# Reshaping a nanobody against a YgiT-type zinc finger protein

The starting design is a nanobody that meets its target, a YgiT-type zinc finger domain-containing protein, through its three CDR loops and part of its framework.

Target: MMPFTQCPVCSGELAEKQVEKLLRGGCHTAMICVPAEVCLHCGERLYSQDIVRRFEQIRTKLQRQEVSEFQPLGQSFRVAESGLTYDHA

Starting nanobody: QVQLQESGGGLVQAGGSLRLSCAASERLSSFAAMGWFRQAPGREREFLAQIIWRDGKTYYAESVKDRTTISRDNAKNTVYLEMNNLNADDTGIYFCAAYRPLKSSSNGLTEYWGQGTQVTVSS

Here is the predicted structure of the unmutated complex.
């Protein structure tokens, strides 16, 4: 049974979905999949308090660079100003 | 830290009426919406009513909409639930809930819950 029937932002229909959440801390980004109620009209996401506490725990670990328990997914890059192409025909 | 405190529960006679209050530790304008839920023993939590901050619109579960009213008092940071014509199926723990934007500047809302107040309907 869905705990809510109306989006608190736009009154649209809600559906329970698994969503990808990106969390940033320090120079790190982590991705976690979590359940959320998602408004089918405006896309607003409703998270439980337990899920938000988990987000904060992960963000704190990222800020402290304590990522040994996380699996690497790939690389992120900073584009250097000197690395921009100017004239390559 | 959001705190929600329900009050007004207790023993009520069948056919009677109930008025519950939910006092919030923040201004009600901090929440996108507030609502009321209930849970009977051994059952899942059931939605009853919701009020949207932006426009004051109210929404109700079909099973109770003809005898239930949600309202708010912004000066008291309080949301109310009134329910009439009570019966034994209305027995349970009644919870106040509020949705608040995440502080981490991420898109999304999160829910806060009160501790609940027991309502028991006698025959």
């Amino acid at each position: 049974m869905m705990p809510f029937t109306q989006c608190p932002v736009c009154s649209g229909e809600l559906a329970e979905k698994q969503v990808e959440k990106l969390l940033r801390g320090g120079c790190h980004t982590a991705m976690i999949c979590v359940p959320a109620e998602v408004c089918l009209h405006c896309g607003e996401r409703l998270y439980s308090q337990d899920i938000v506490r988990r987000f904060e725990q992960i963000r704190t670990k990222l800020q402290r660079q304590e990522v040994s328990e996380f699996q690497p997914l790939g690389q992120s890059f900073r584009v250097a100003e000197s690395g921009l192409t100017y004239d390559h025909a | 830290q959001v705190q929600l405190q329900e009050s007004g529960g207790g023993l009520v006679q069948a056919g009677g009426s109930l008025r519950l209050s939910c006092a919030a530790s923040e201004r009600l304008s901090s929440f996108a919406a507030m609502g009321w839920f209930r849970q009977a023993p051994g059952r899942e939590r059931e939605f009853l009513a919701q009020i949207i901050w932006r426009d004051g619109k109210t929404y109700y579960a079909e099973s109770v909409k003809d005898r239930t009213t949600i309202s708010r008092d912004n000066a008291k940071n309080t949301v109310y639930l009134e329910m009439n014509n009570l019966n034994a199926d209305d027995t349970g723990i009644y919870f106040c809930a509020a949705y608040r934007p995440l502080k981490s500047s991420s898109n999304g809302l999160t829910e806060y819950w009160g501790q609940g107040t027991q309502v028991t309907v006698s025959s």

Numbering runs sequentially along each chain, not by an antibody scheme. The binder's CDR1, CDR2 and framework face the target loop from Pro3 to Ser11, while CDR3 follows the target strand from Glu44 to Tyr47 and reaches the helix beyond.

All complexes here are modeled, so structures and binding outcomes are predictions, not measurements. Each mutant is compared with the parent sequence, the best design up to that point.

## 1. What does Thr110→His + Tyr112→Trp do?

The mutant ranks lower. In the parent's CDR3, Thr110 hydrogen-bonds to the backbone of target Tyr47, and Tyr112 rests on target Gln49. Larger rings may fit poorly here, but the mutant's pose is too uncertain to tell.

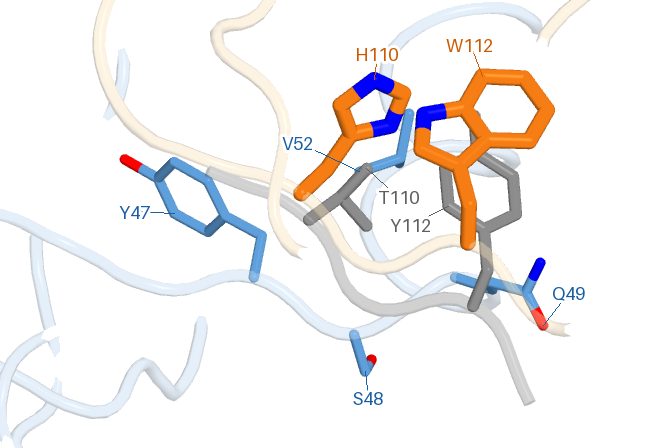
Thr110→His + Tyr112→Trp near target Tyr47, Gln49 and Val52, with old side chains gray, new ones orange and target residues blue. Only one of the repeated predictions is pictured each time, with dashes for its possible hydrogen bonds; only those that persist from model to model count as bonds in the text.

## 2. How does Gln50→Ser + Leu109→Tyr + Thr110→Leu fare?

Predicted binding is far weaker. The parent's Gln50 bonds to the backbone of target Gln6, while Leu109 nestles against target Pro8, Glu44 and Leu46 and pairs its backbone with that strand. Thr110 also loses its hydroxyl. Without a reliable model of the mutant, the cause stays open.

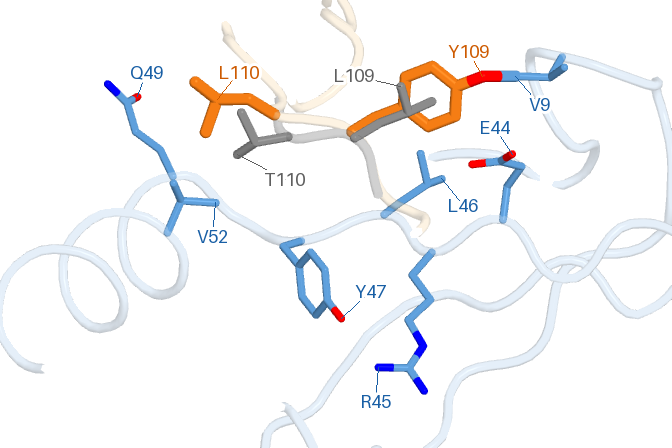
Leu109→Tyr + Thr110→Leu beside target Glu44 through Tyr47.

## 3. What follows from Tyr59→Ile + Ser106→Asp?

The pair is predicted to be neutral. In CDR2, Ile59 keeps tyrosine's contact with target Gln6 but gives up target Ser11. In CDR3, Asp106 trades a hydrogen bond to target Lys21 for salt bridges with it and target Arg59. Gain and loss may cancel.

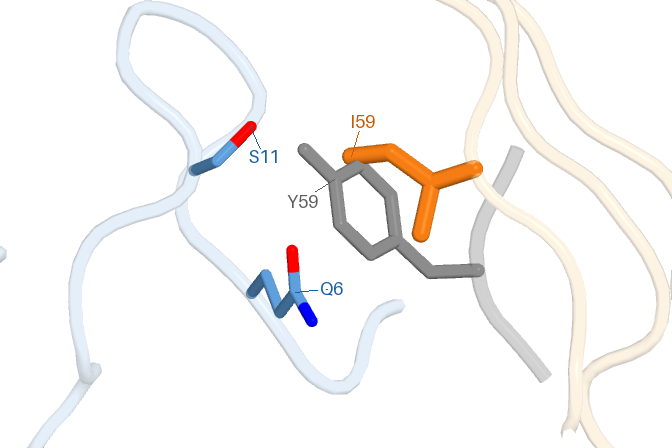
Tyr59→Ile with target Gln6 and Ser11.

## 4. What about Ala33→Ile + Arg54→Leu?

This mutant ranks lower. In the parent, Ala33 of CDR1 sits against target Pro8, and Arg54 of CDR2 bonds to the backbone of target Val9. Isoleucine adds bulk and leucine cannot make that bond, though the new pose is too doubtful to confirm either explanation.

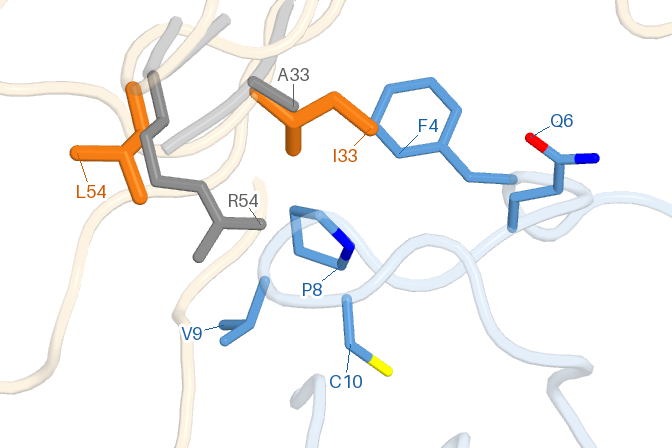
Ala33→Ile + Arg54→Leu near target Pro8 and Val9.

## 5. Where does Trp53→Ile + Leu102→Asp + Ser106→Gly lead?

Predicted binding is stronger, and this becomes the parent sequence. Neither residue at 53 holds a lasting contact, Asp102 gives up leucine's contacts with target Tyr47 and Val52, and Gly106 only grazes target Lys21. However, binder Ser104 now reaches target Glu56 and Arg59. Glycine's flexibility may let CDR3 resettle, but no substitution is tested alone.

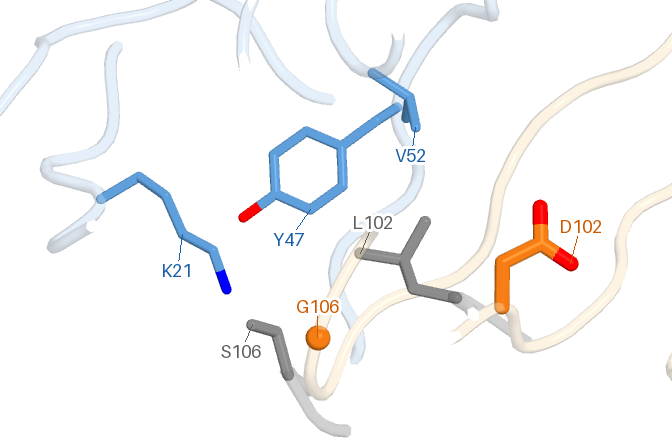
Leu102→Asp + Ser106→Gly with target Lys21, Tyr47 and Val52.

## 6. How does Tyr99→Arg + Thr110→Val compare?

It is predicted to diminish binding. Arg99 in CDR3 gains a hydrogen bond to target Thr5 and a salt bridge to target Glu37, but abandons tyrosine's contacts with target Phe4 and Pro8. Val110 keeps threonine's neighbors. The new polar bonds apparently do not repay the lost nonpolar packing.

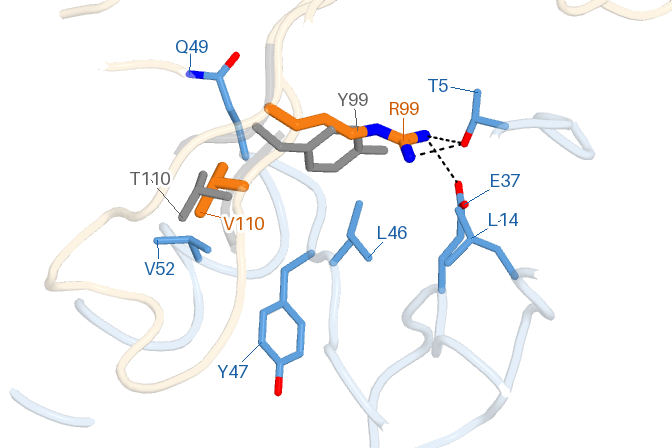
Tyr99→Arg + Thr110→Val with target Thr5, Glu37, Leu46 and Val52.

## 7. What happens with Ala32→Ser + Gly108→Glu?

The design ranks lower. Ser32, like alanine, just brushes target Pro8. Glu108 adds a salt bridge to target Lys21 and a hydrogen bond to target Tyr47, yet binder Ser104 loses target Glu56. A side chain at 108 may displace the rest of CDR3.

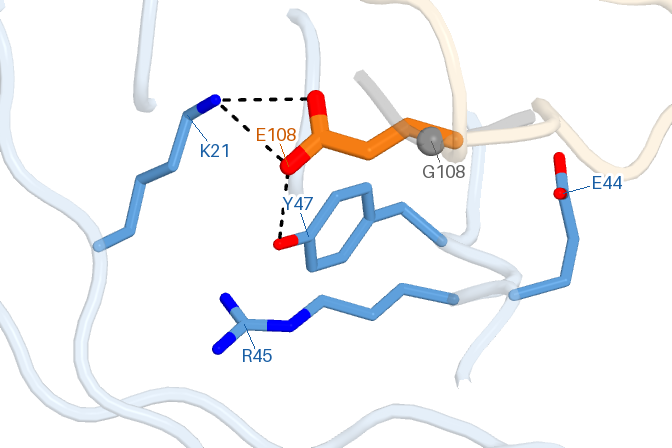
Gly108→Glu with target Lys21, Glu44, Arg45 and Tyr47.

## 8. What comes of Phe31→Ile + Asp55→Leu?

The pair is predicted to be beneficial and is carried forward. Position 31 stays clear of the target, and Leu55 lightly touches target Val9, where aspartate had no lasting contact. Binder Gln50 gains target Thr5 and Gln6, and Ile52 gains target Ser11, suggesting an indirect effect on how CDR2 sits.

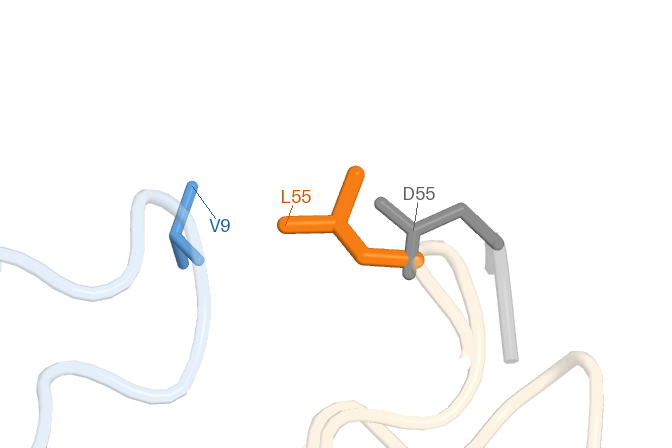
Asp55→Leu beside target Val9.

## 9. What does Tyr59→Gly + Gly108→Asp + Leu109→Arg change?

The mutant ranks far lower, and the pose shifts. Gly59 loses target Gln6 and Ser11, while Arg109 forfeits leucine's packing and backbone pairing with the target strand. Asp108 forms salt bridges with target Lys21 and Arg59, which seem a poor exchange for those anchors.

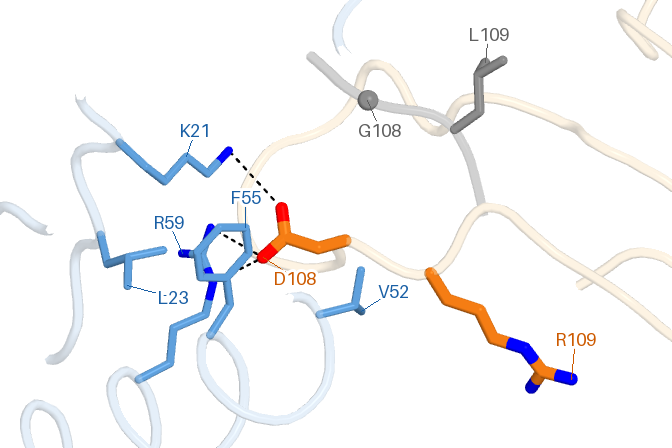
Gly108→Asp + Leu109→Arg near target Lys21, Val52 and Arg59, with the old binder laid onto the new pose.

## 10. What is the effect of Asp102→Leu + Glu111→Ser?

It is predicted to boost binding, giving a new parent sequence. The restored Leu102 again covers target Tyr47 and Val52, a surface suited to a nonpolar side chain. Position 111 moves its backbone bond from target Tyr47 to Gln49, and binder Thr110 regains the backbone of target Tyr47. Either substitution could contribute, and the earlier gain with Asp102 may have come despite it.

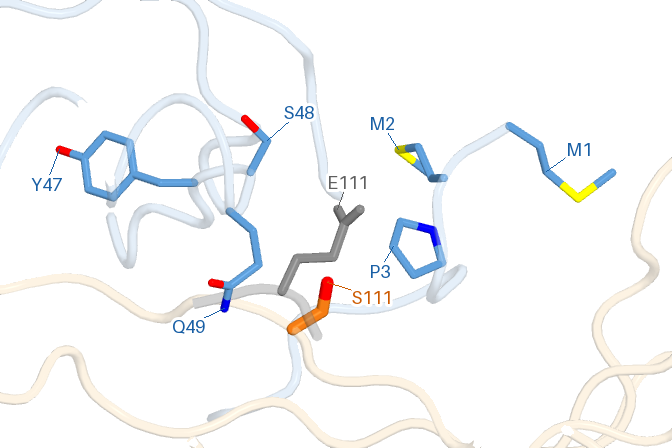
Glu111→Ser near target Tyr47, Ser48 and Gln49.

## 11. Where does Gln50→Glu + Tyr99→Ile land?

It ranks about level with the parent. Glu50 stays against target Phe4 and adds a hydrogen bond to target Thr5. Ile99 loses target Pro3 and Leu46 but keeps Phe4 and Pro8, so a branched nonpolar residue may do much of tyrosine's job.

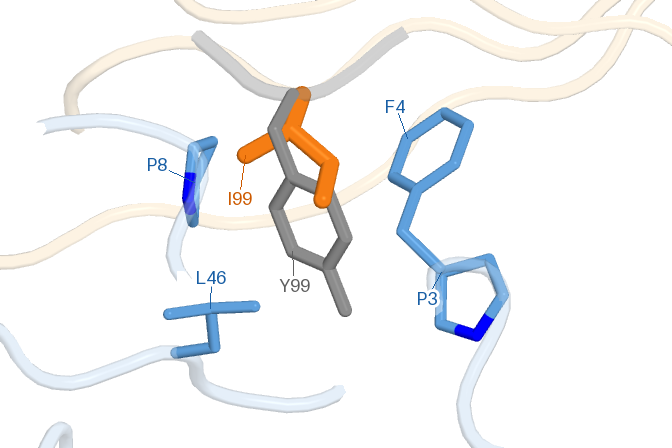
Tyr99→Ile with target Pro3, Phe4, Pro8 and Leu46.

## 12. How does Arg54→Gly + Tyr99→Phe + Leu109→Thr perform?

Predicted binding is much weaker. Gly54 drops a marginal contact with target Val9, and Phe99 keeps tyrosine's contacts except target Pro3. Thr109 retains the strand pairing and bonds to target Glu44, but no longer reaches target Pro8. That missing nonpolar contact is a plausible cause.

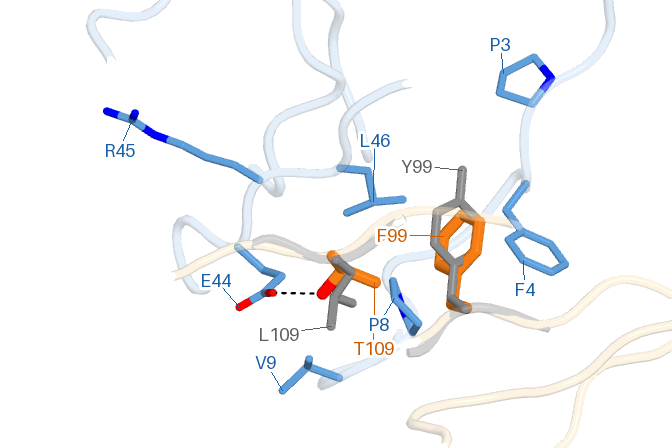
Tyr99→Phe + Leu109→Thr with target Phe4, Pro8, Glu44 and Leu46.

## 13. What does Ala33→Ile + Gly106→Arg bring?

The pair is predicted to be strongly deleterious. Ile33 touches target Phe4 and Pro8 as alanine does, but binder Tyr99 loses target Pro8, perhaps through crowding. Arg106 finds no stable partner, and its charge may be unwelcome near target Lys21 and Arg59.

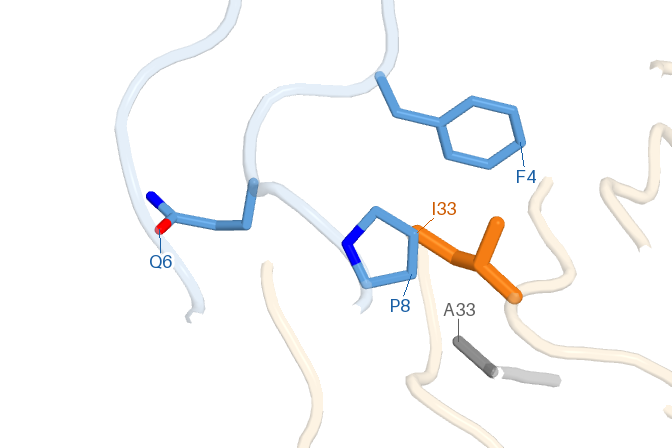
Ala33→Ile with target Phe4, Gln6 and Pro8.

## 14. What results from Tyr59→Gln + Leu109→Trp?

This design ranks far lower. Gln59 keeps target Gln6 and adds hydrogen bonds to it and target Thr5. Trp109 preserves the strand pairing but contacts target Val9 instead of Pro8. As with threonine and arginine, losing that proline contact accompanies a large drop, hinting that leucine's shape matters.

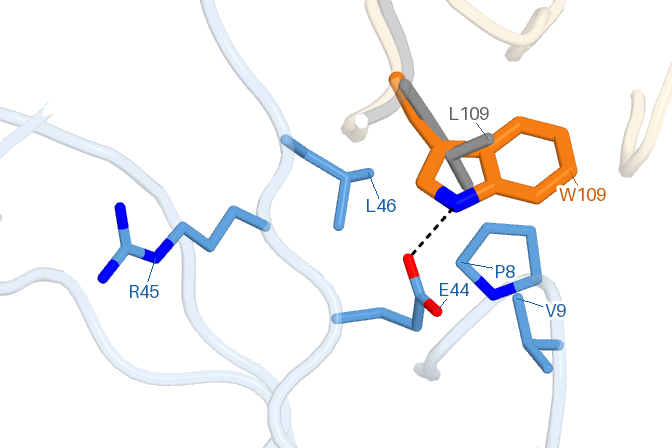
Leu109→Trp with target Pro8, Val9, Glu44 and Leu46.

## 15. How does Ala32→Leu + Asn107→Ser turn out?

Predicted binding is weaker. Leu32 still meets target Pro8, and Ser107 keeps the backbone bond to target Lys21. Elsewhere, binder Gln50 and Ala97 lose target Phe4, and Ile52 loses target Ser11. The bulkier Leu32 may nudge the target loop away.

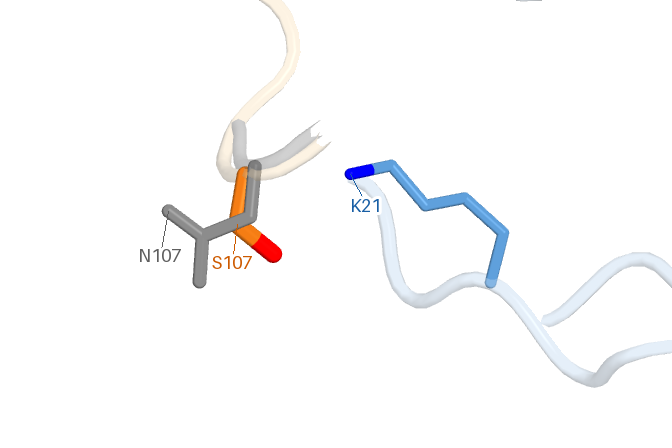
Asn107→Ser beside target Lys21.

## 16. And Lys57→Tyr + Tyr112→Glu?

These substitutions are predicted to diminish binding. Position 57 only skims target Ser11 with either residue. Glu112 largely gives up tyrosine's contact with target Gln49, and binder Ala97 loses target Phe4. The ring probably offers a surface that glutamate lacks.

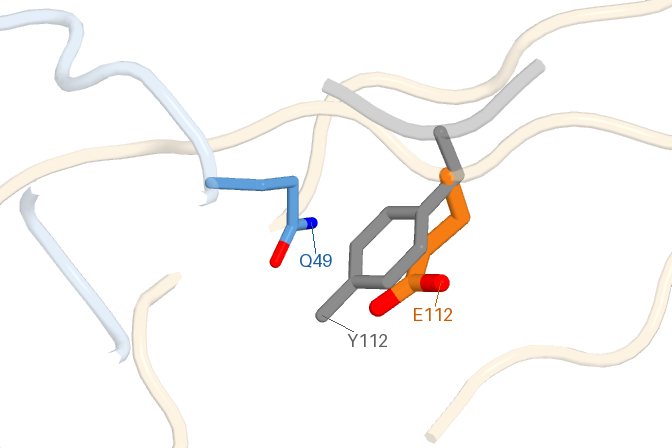
Tyr112→Glu beside target Gln49.

## 17. What happens with Tyr99→Ser + Gly108→Thr?

The mutant ranks far lower. Ser99 remains near target Phe4 and Pro8 but loses target Pro3 and Leu46. Isoleucine has the same neighbors, so serine may simply be too small and polar. Thr108 bonds to target Lys21, yet binder Leu102 loses target Tyr47, again suggesting a displaced CDR3.

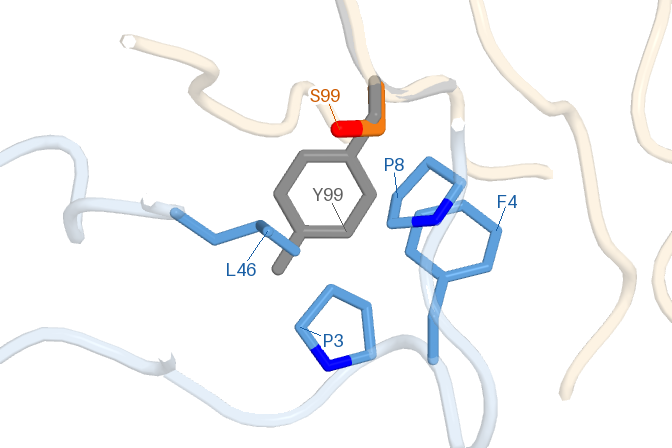
Tyr99→Ser with target Pro3, Phe4, Pro8 and Leu46.

## What does this target want from a binder?

The best design is mutant 10, which differs from the start by Phe31→Ile + Trp53→Ile + Asp55→Leu + Ser106→Gly + Glu111→Ser. It ranks far higher than the starting design, with a moderately confident predicted interface.

Final nanobody: QVQLQESGGGLVQAGGSLRLSCAASERLSSIAAMGWFRQAPGREREFLAQIIIRLGKTYYAESVKDRTTISRDNAKNTVYLEMNNLNADDTGIYFCAAYRPLKSSGNGLTSYWGQGTQVTVSS

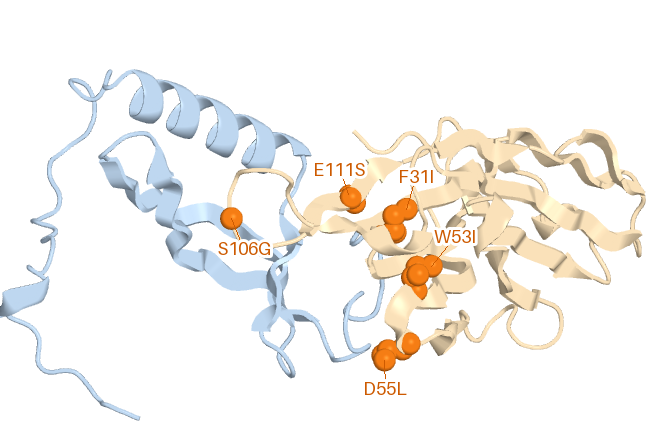
The final complex, with the target pale blue, the binder pale orange and side chains that differ from the start as orange spheres.

The predictions favor nonpolar cover for target Phe4, Pro8 and Leu46: leucine at binder position 109, with its backbone paired to target Arg45 and Tyr47, and a sizable hydrophobic residue at 99, supported by framework Phe37. Toward the target helix, they favor Leu102 over target Tyr47 and Val52, Thr110's hydrogen bonds, and Tyr112 against target Gln49.

Small residues seem to suit the surroundings, with alanine at 32 and 33 and glycine at 106 and 108. Since substitutions always come in groups, these preferences are inferences. The predictions argue against replacing Leu109, adding bulk beside target Pro8, and trading nonpolar packing for salt bridges.